Minibinder designs against an archaeal HEPN domain-containing protein

A lysine projects from one helix of this archaeal HEPN domain-containing protein, flanked by nonpolar side chains and a histidine. The starting design, a 63-residue helical minibinder, meets it with acidic residues. All structures here are computed, and every effect on binding is a judgment drawn from a modelled interface rather than a measurement.

Target sequence: MREEAEKWLRQALEDLATAKDTITTGHYYASAFWAEQAAEKALKALLIAGGKIERTHDLNELLEIIKEEIGLSVEEIRSEVIKLTLHYTISRYPDAANTIPYSLYSKEDAEELVKKAEKVIEWVKRNLH

Starting binder sequence: MTREEIIKGIKSELKDLEVIRYIIYSAAKSGNSDLLDDALEGLEDFDDSFADLVDELKEELKQ

Structure prediction before any mutation:
Amino acid sequence: MREEAEKWLRQALEDLATAKDTITTGHYYASAFWAEQAAEKALKALLIAGGKIERTHDLNELLEIIKEEIGLSVEEIRSEVIKLTLHYTISRYPDAANTIPYSLYSKEDAEELVKKAEKVIEWVKRNLH
Amino acid sequence: MTREEIIKGIKSELKDLEVIRYIIYSAAKSGNSDLLDDALEGLEDFDDSFADLVDELKEELKQ
């Protein structure tokens, strides 16, 4: 595994740890945000290990680049990536007056998103050489 | 899957649908049509996942 790819994967694991810690403090919206960030960094680590430099923050784009440029089947984690992206996207575009309250996210919602991020990270680990 | 796990999965899918609705409203308010691509991908994924979960619930209820 390339040294730079390992740095990205370590940061992904720190973001995942942050997502888990924010569940214990009751900040479920923040946990959802960090779960997506963890998955993003893990996918970038895989691209970097394959000799690609990619600056997009869009997980769906990262998956397509991995499929096309690395030649991996990404279908095992596609649903997880789509779901993580949905929750990240909503955070960037509150409607007029920030109509997405923190109470929209339950502990259970946050736990499900963390599980999805974990699945993405484990898939990345299996595909790093 | 247990009945409890199936219902939890259904609840999770319905949360995703709620988020998709908010994204569509945000696209309409902002004029940012790129958000609709995320919403459409999410709807397609929801359709497949939700139908599977409902089918699993039907089978579990027969027991």

Each design makes one swap in the template, the best binder so far, and is compared with it. The swapped residue always belongs to the binder, and the residues it touches belong to the target.

Design 1. I23E replaces an isoleucine on binder helix 1 that packs against target L86, T89 and I90. Predicted affinity decreases, and the template stays. The variant has no reliable modelled pose, so its contacts are unknown. A carboxylate probably pays too much to shed its water against this largely nonpolar patch.

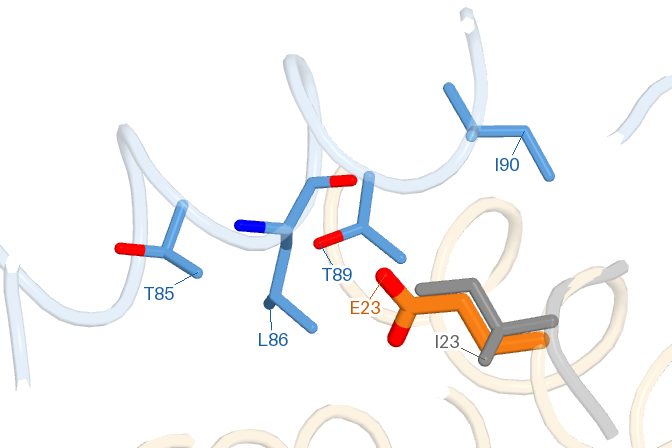
I23E overlaid on the template's pose near target L86, T89 and I90, with the old side chain in gray, the new one in orange and target residues in blue. Here and below, any dashes link polar atoms that lie close in one sampled model; a bond that most other predictions lack is treated as absent in the text.

Design 2. E13K reverses the charge of a helix 1 glutamate that forms a salt bridge with the target's lysine, K83. The swap is predicted to be neutral and is not kept. The new lysine only grazes S79, while binder S12 gains hydrogen bonds to target K83 and E112. These may offset the lost bridge.

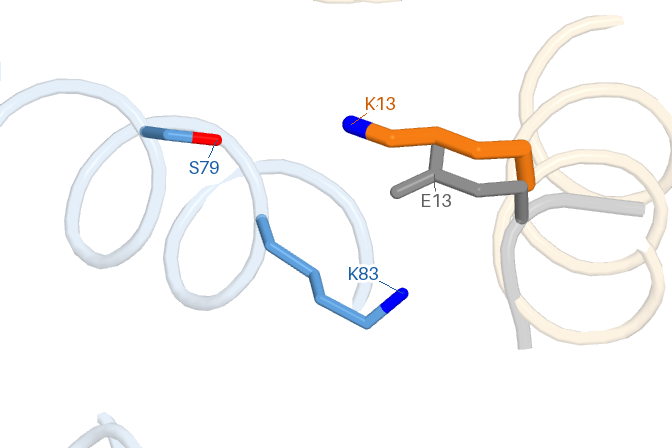
E13K beside target S79 and K83.

Design 3. N32H alters a residue in the binder's loop that just brushes target Y93. Predicted affinity is essentially unchanged, so the asparagine stays. The histidine does pack on Y93, but this added contact seems to be worth little.

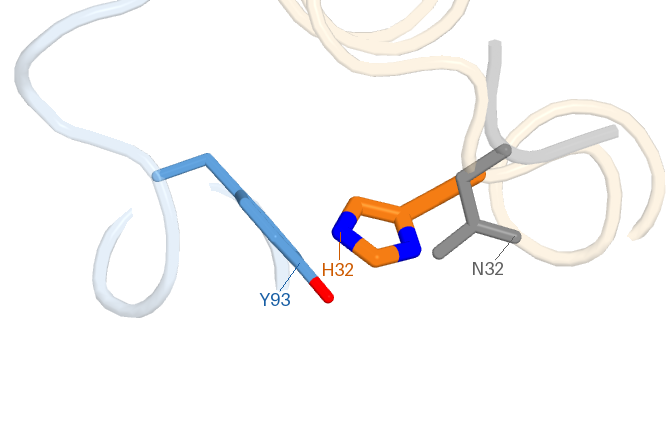
N32H beside target Y93.

Design 4. E41Q removes the charge from a helix 2 glutamate that hydrogen-bonds to target N60. The design is predicted to bind about as tightly as the template, which is retained. Glutamine makes a hydrogen bond to N60 too, suggesting that this contact has no need of a charge.

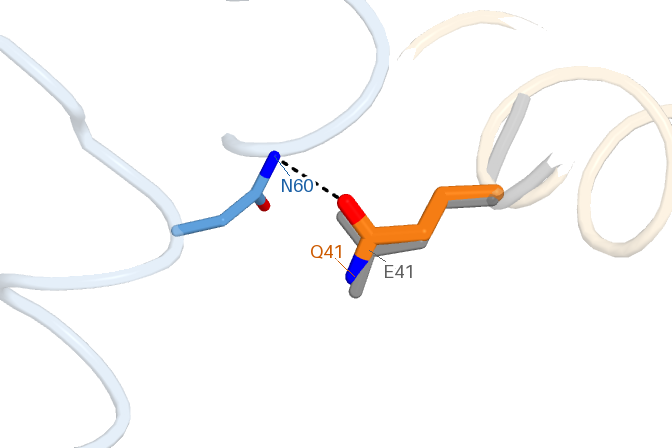
E41Q beside target N60.

Design 5. K11Q replaces a helix 1 lysine that has no consistent partner on the target. Predicted affinity holds level, and the swap is set aside. Glutamine finds no lasting partner either, so the position probably contributes little with either residue.

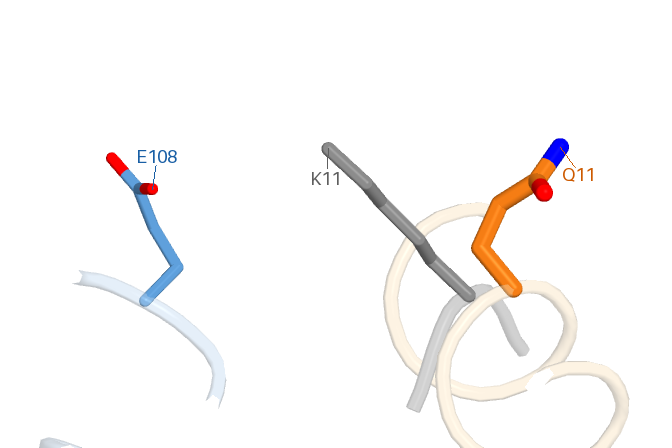
K11Q with target E108.

Design 6. S49F puts an aromatic ring in place of a helix 2 serine that scarcely reaches target S79. Predicted affinity increases, and this design becomes the template. The phenylalanine packs on S79, I82 and K83, likely covering surface that serine leaves open; the long hydrocarbon stem of a lysine makes a reasonable partner for a ring. Contacts also shift elsewhere, with binder E18 settling on target L104 and binder Y22 on target P101, while binder E41 loses its bond to target N60.

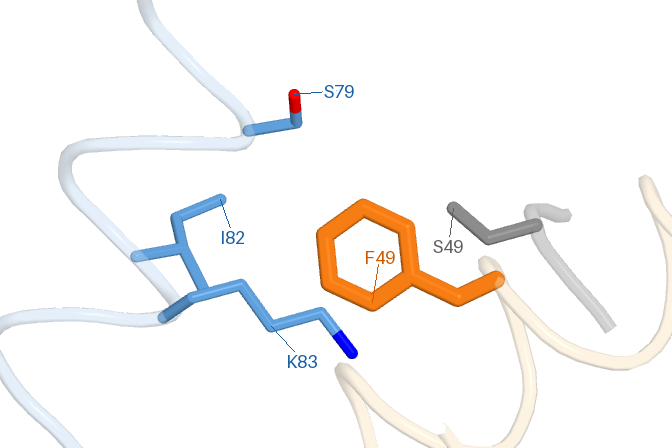
S49F against target S79, I82 and K83.

Design 7. K8H replaces a helix 1 lysine that pairs with target E112 in the starting design but holds no stable contact in the current template. The design is predicted to bind more tightly and takes over as the template, carrying F49 with it. The histidine hydrogen-bonds to E112, perhaps because a shorter, less flexible side chain is easier to hold in place. Binder V19 also gains packing on target Y105, and binder Y22 reaches target I90 and the backbone of A96.

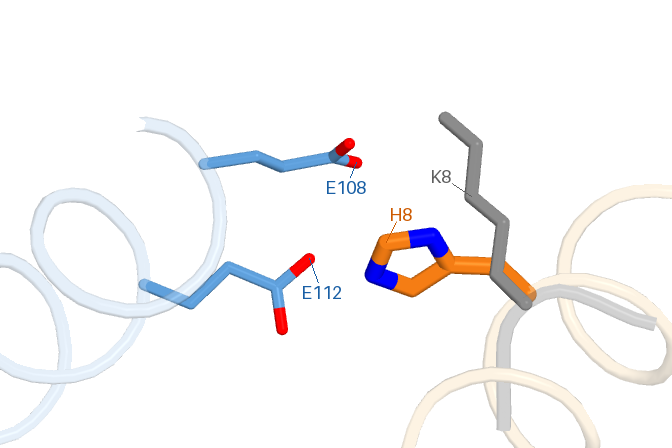
K8H near target E108 and E112.

Design 8. E13R exchanges the glutamate that bridges to target K83 for an arginine. Predicted affinity falls sharply, and the glutamate is kept. The arginine hydrogen-bonds to S79, binder V19 loses target H87 and Y105, and binder Y22 loses its bond to the A96 backbone. Charge reversal alone cannot explain this, since lysine is neutral in design 2. The bulkier arginine may disturb the seating of the helix, or the newer template may be less forgiving.

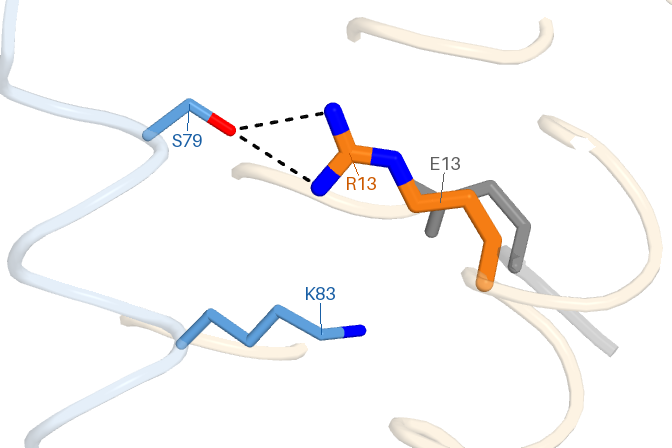
E13R beside target S79 and K83.

Design 9. S26I enlarges a helix 1 serine that lies in faint contact with target A96. The swap is predicted to be strongly deleterious and is dropped. Isoleucine packs on Y93 and A96, but binder D16, V19 and Y22 lose their packing on target K83, Y105 and I90, respectively. The branched side chain plausibly acts as a wedge, gaining local contact while shifting the rest of the helix.

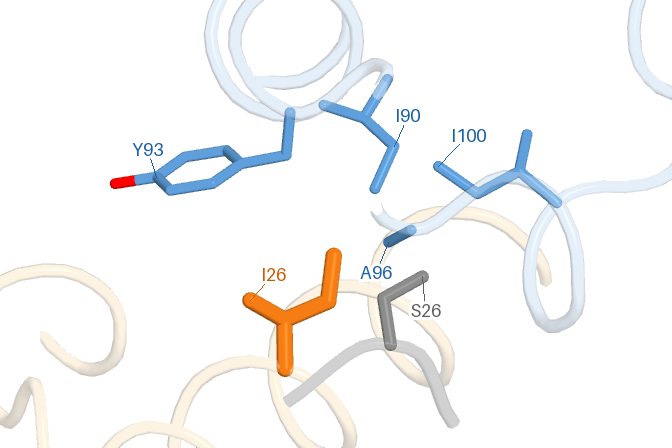
S26I among target I90, Y93, A96 and I100.

Design 10. D38F replaces a helix 2 aspartate that, in this template, packs on target T89, forms a salt bridge with R92 and hydrogen-bonds to Y93. The design is predicted to bind much more weakly, leaving the template as it is. The ring lies against T85, L86 and T89, but it can make neither of the polar bonds. The extra nonpolar contact apparently cannot repay their loss.

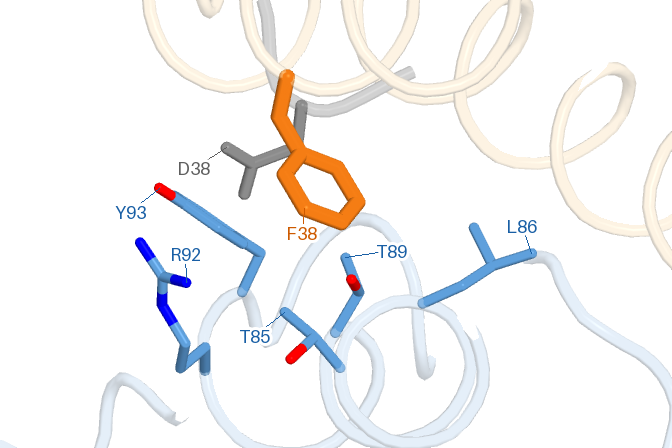
D38F among target T85, L86, T89, R92 and Y93.

Design 11. F49W enlarges the ring that rests on target S79, I82 and K83. Predicted affinity is far lower, and phenylalanine stays. Tryptophan packs on the very same residues, so the contacts do not account for the drop. Its larger ring may simply fit the surface less well.

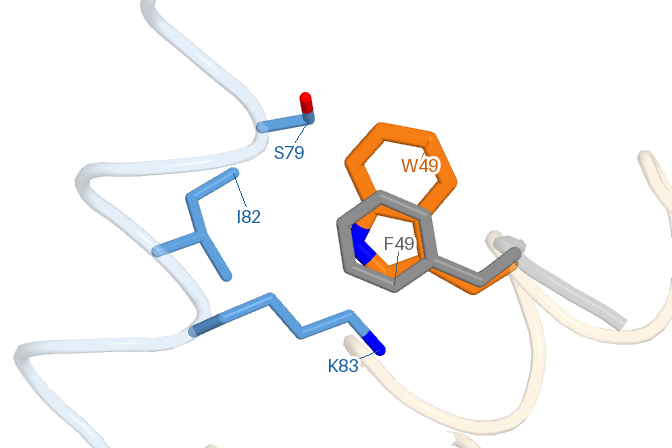
F49W against target S79, I82 and K83.

Design 12. V19L lengthens a helix 1 valine that nestles against target H87, L104 and Y105. Predicted affinity decreases steeply, and the swap is discarded. Of those partners, leucine keeps only L104, and binder Y22 loses its hold on target I90 and the A96 backbone. The space seems suited to a compact side chain, with the longer one pushing the helix out of position.

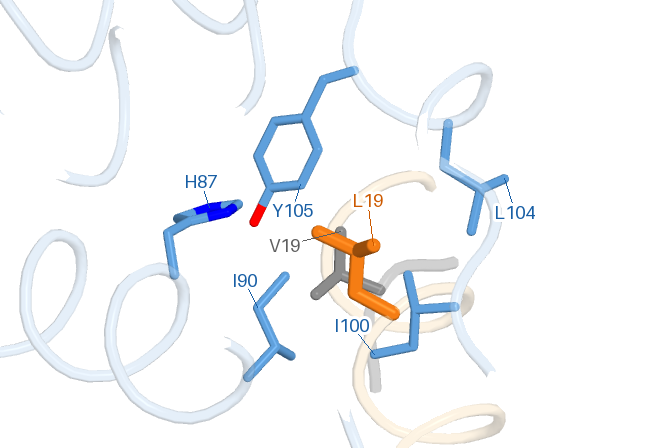
V19L among target H87, I90, L104 and Y105.

Design 13. I23L moves the branch point of the isoleucine, which now packs on target T89 and I90. The swap is predicted to be beneficial and joins H8 and F49 in a new template. Leucine touches the same residues, but elsewhere binder Y22 gains packing on target A96, binder S30 meets target D95, and the backbone of binder D34 hydrogen-bonds to target Y93. Leucine keeps the nonpolar character that glutamate removes in design 1, and its shape and greater preference for helices may let the neighboring residues settle closer.

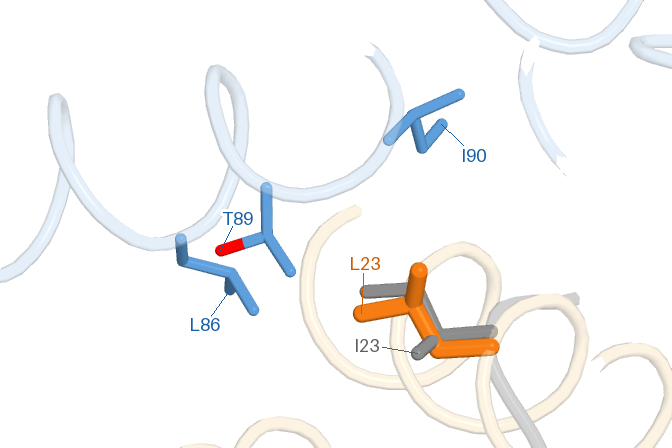
I23L against target L86, T89 and I90.

Design 14. D16Q replaces a helix 1 aspartate that packs on target K83 and L86, forms a salt bridge with K83 and hydrogen-bonds to H87. Predicted affinity is much lower, so the aspartate remains. No dependable pose emerges for the variant. Glutamine can still form hydrogen bonds, but it is longer and uncharged, which suggests that the site depends on aspartate's charge, its short reach or both.

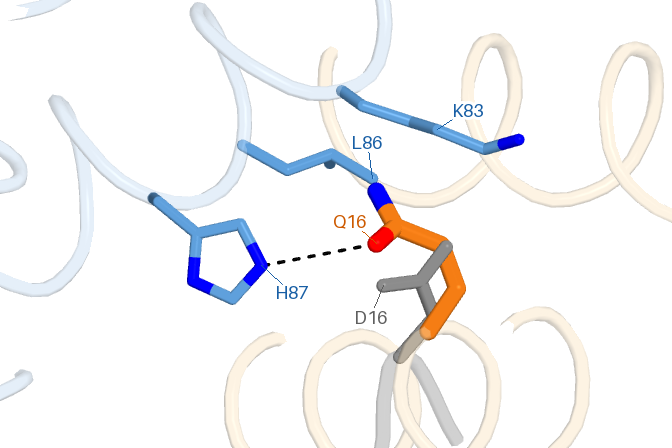
D16Q near target K83, L86 and H87.

Design 15. E18G strips the side chain from a helix 1 glutamate that leans on target L104. The design is predicted to bind far more weakly and is not carried forward. Glycine hardly contacts L104, and packing is also lost between binder D16 and target K83 and between binder S30 and target D95. The glutamate's methylene groups probably provide useful cover for the leucine, and glycine may also loosen the helix.

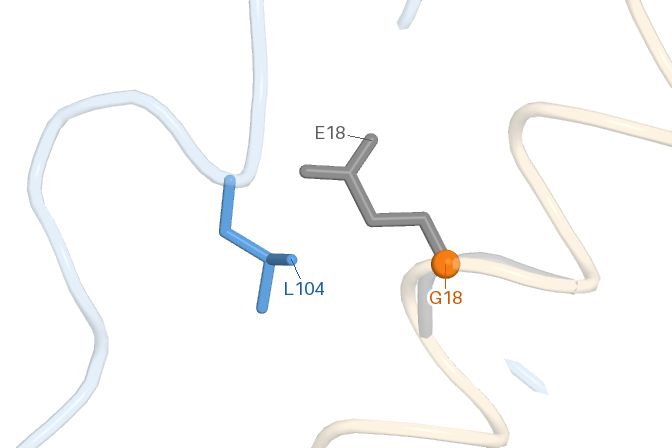
E18G beside target L104.

Design 16. F49S returns the ring lying on target S79, I82 and K83 to the original serine. Predicted affinity drops markedly, and the template stands. Serine only skims S79 and K83, while binder V19 slides from target L104 and Y105 toward L86 and I90. Together with design 6, this suggests that the ring on helix 2 also helps to position helix 1.

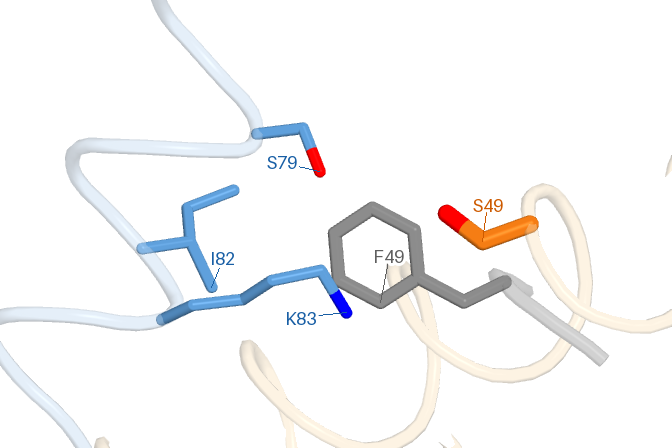
F49S near target S79, I82 and K83.

Design 17. D16L substitutes a nonpolar side chain of similar shape for the aspartate that bonds to target K83 and H87 and packs on L86. The swap is predicted to be highly deleterious and is left out. The variant's placement on the target is too uncertain to read contacts from. Leucine can make neither polar bond, and with the glutamine result this points to a need for the carboxylate itself.

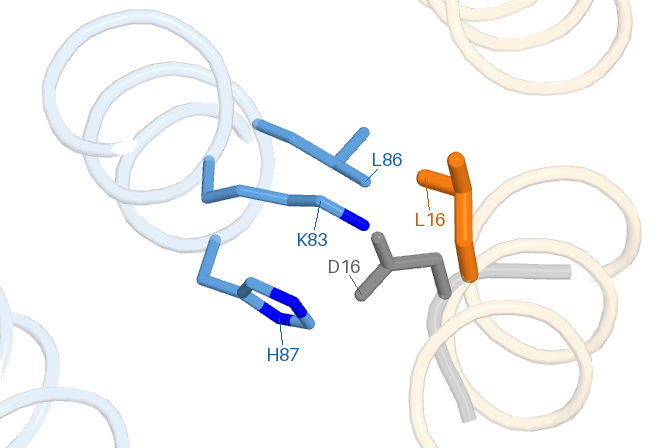
D16L overlaid on the template's pose near target K83, L86 and H87.

Design 18. Y22K replaces a helix 1 tyrosine that packs among target I90, A96, I100, P101 and L104, hydrogen-bonding to T99 and to the backbone of A96, T99 and I100. Predicted affinity decreases greatly, and the tyrosine is retained. Lysine packs only on L104, and binder V19 slips off target L104 and Y105. A flexible, charged chain is probably a poor substitute for a flat ring that both fills this pocket and presents a hydroxyl to its rim.

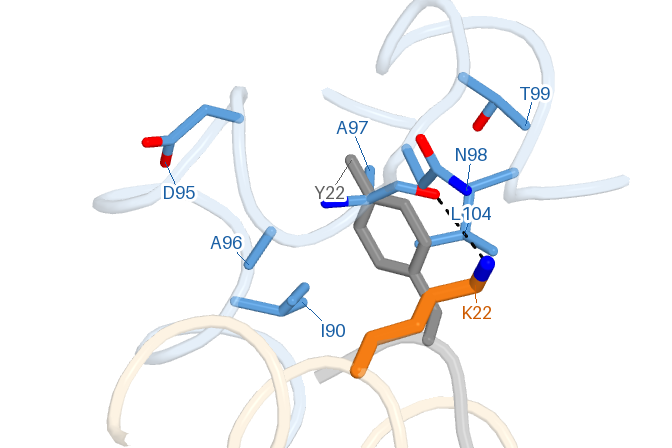
Y22K among target I90, A96, T99 and L104.

The best binder overall is design 13, which combines K8H, I23L and S49F. Its modelled interface is confident, and its predicted affinity is far higher than that of the starting design.

Final binder sequence: MTREEIIHGIKSELKDLEVIRYLIYSAAKSGNSDLLDDALEGLEDFDDFFADLVDELKEELKQ

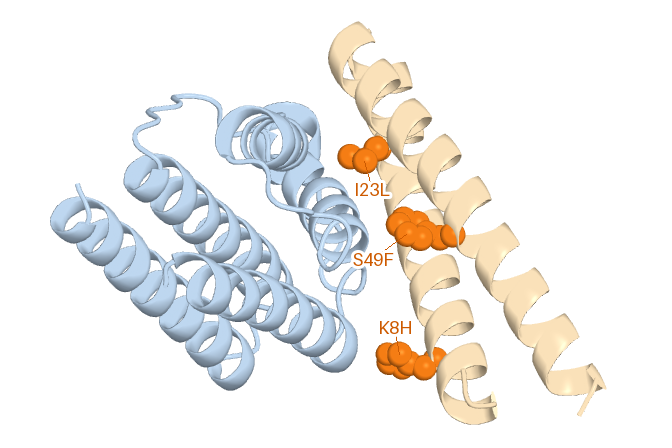
The final complex, with the target in pale blue, the binder in pale orange and the side chains that differ from the start as orange spheres.

The predictions favor a binder whose first helix offers an aspartate at position 16 to target K83 and H87, a compact valine at 19 to H87, L104 and Y105, and a tyrosine at 22 to the pocket formed by I90, A96 and the following loop. Along the same helix they favor leucine at 23 against target T89 and I90, a side chain at 18 long enough to cover L104, a small residue at 26, and histidine at 8 for E112. Binder K15 pairs with target D109 in both the starting and final models, but it is untested. On the second helix, the preferred residues are aspartate at 38, facing target R92 and Y93, and phenylalanine at 49, covering S79, I82 and K83.

Binder positions 11, 32 and 41 tolerate the polar swaps tried, with no predicted gain. The changes to avoid on this evidence are extra bulk at 19 or 26, either serine or tryptophan at 49, glycine at 18, arginine at 13, a charged residue at 22 or 23, and loss of the carboxylate at 16 or 38.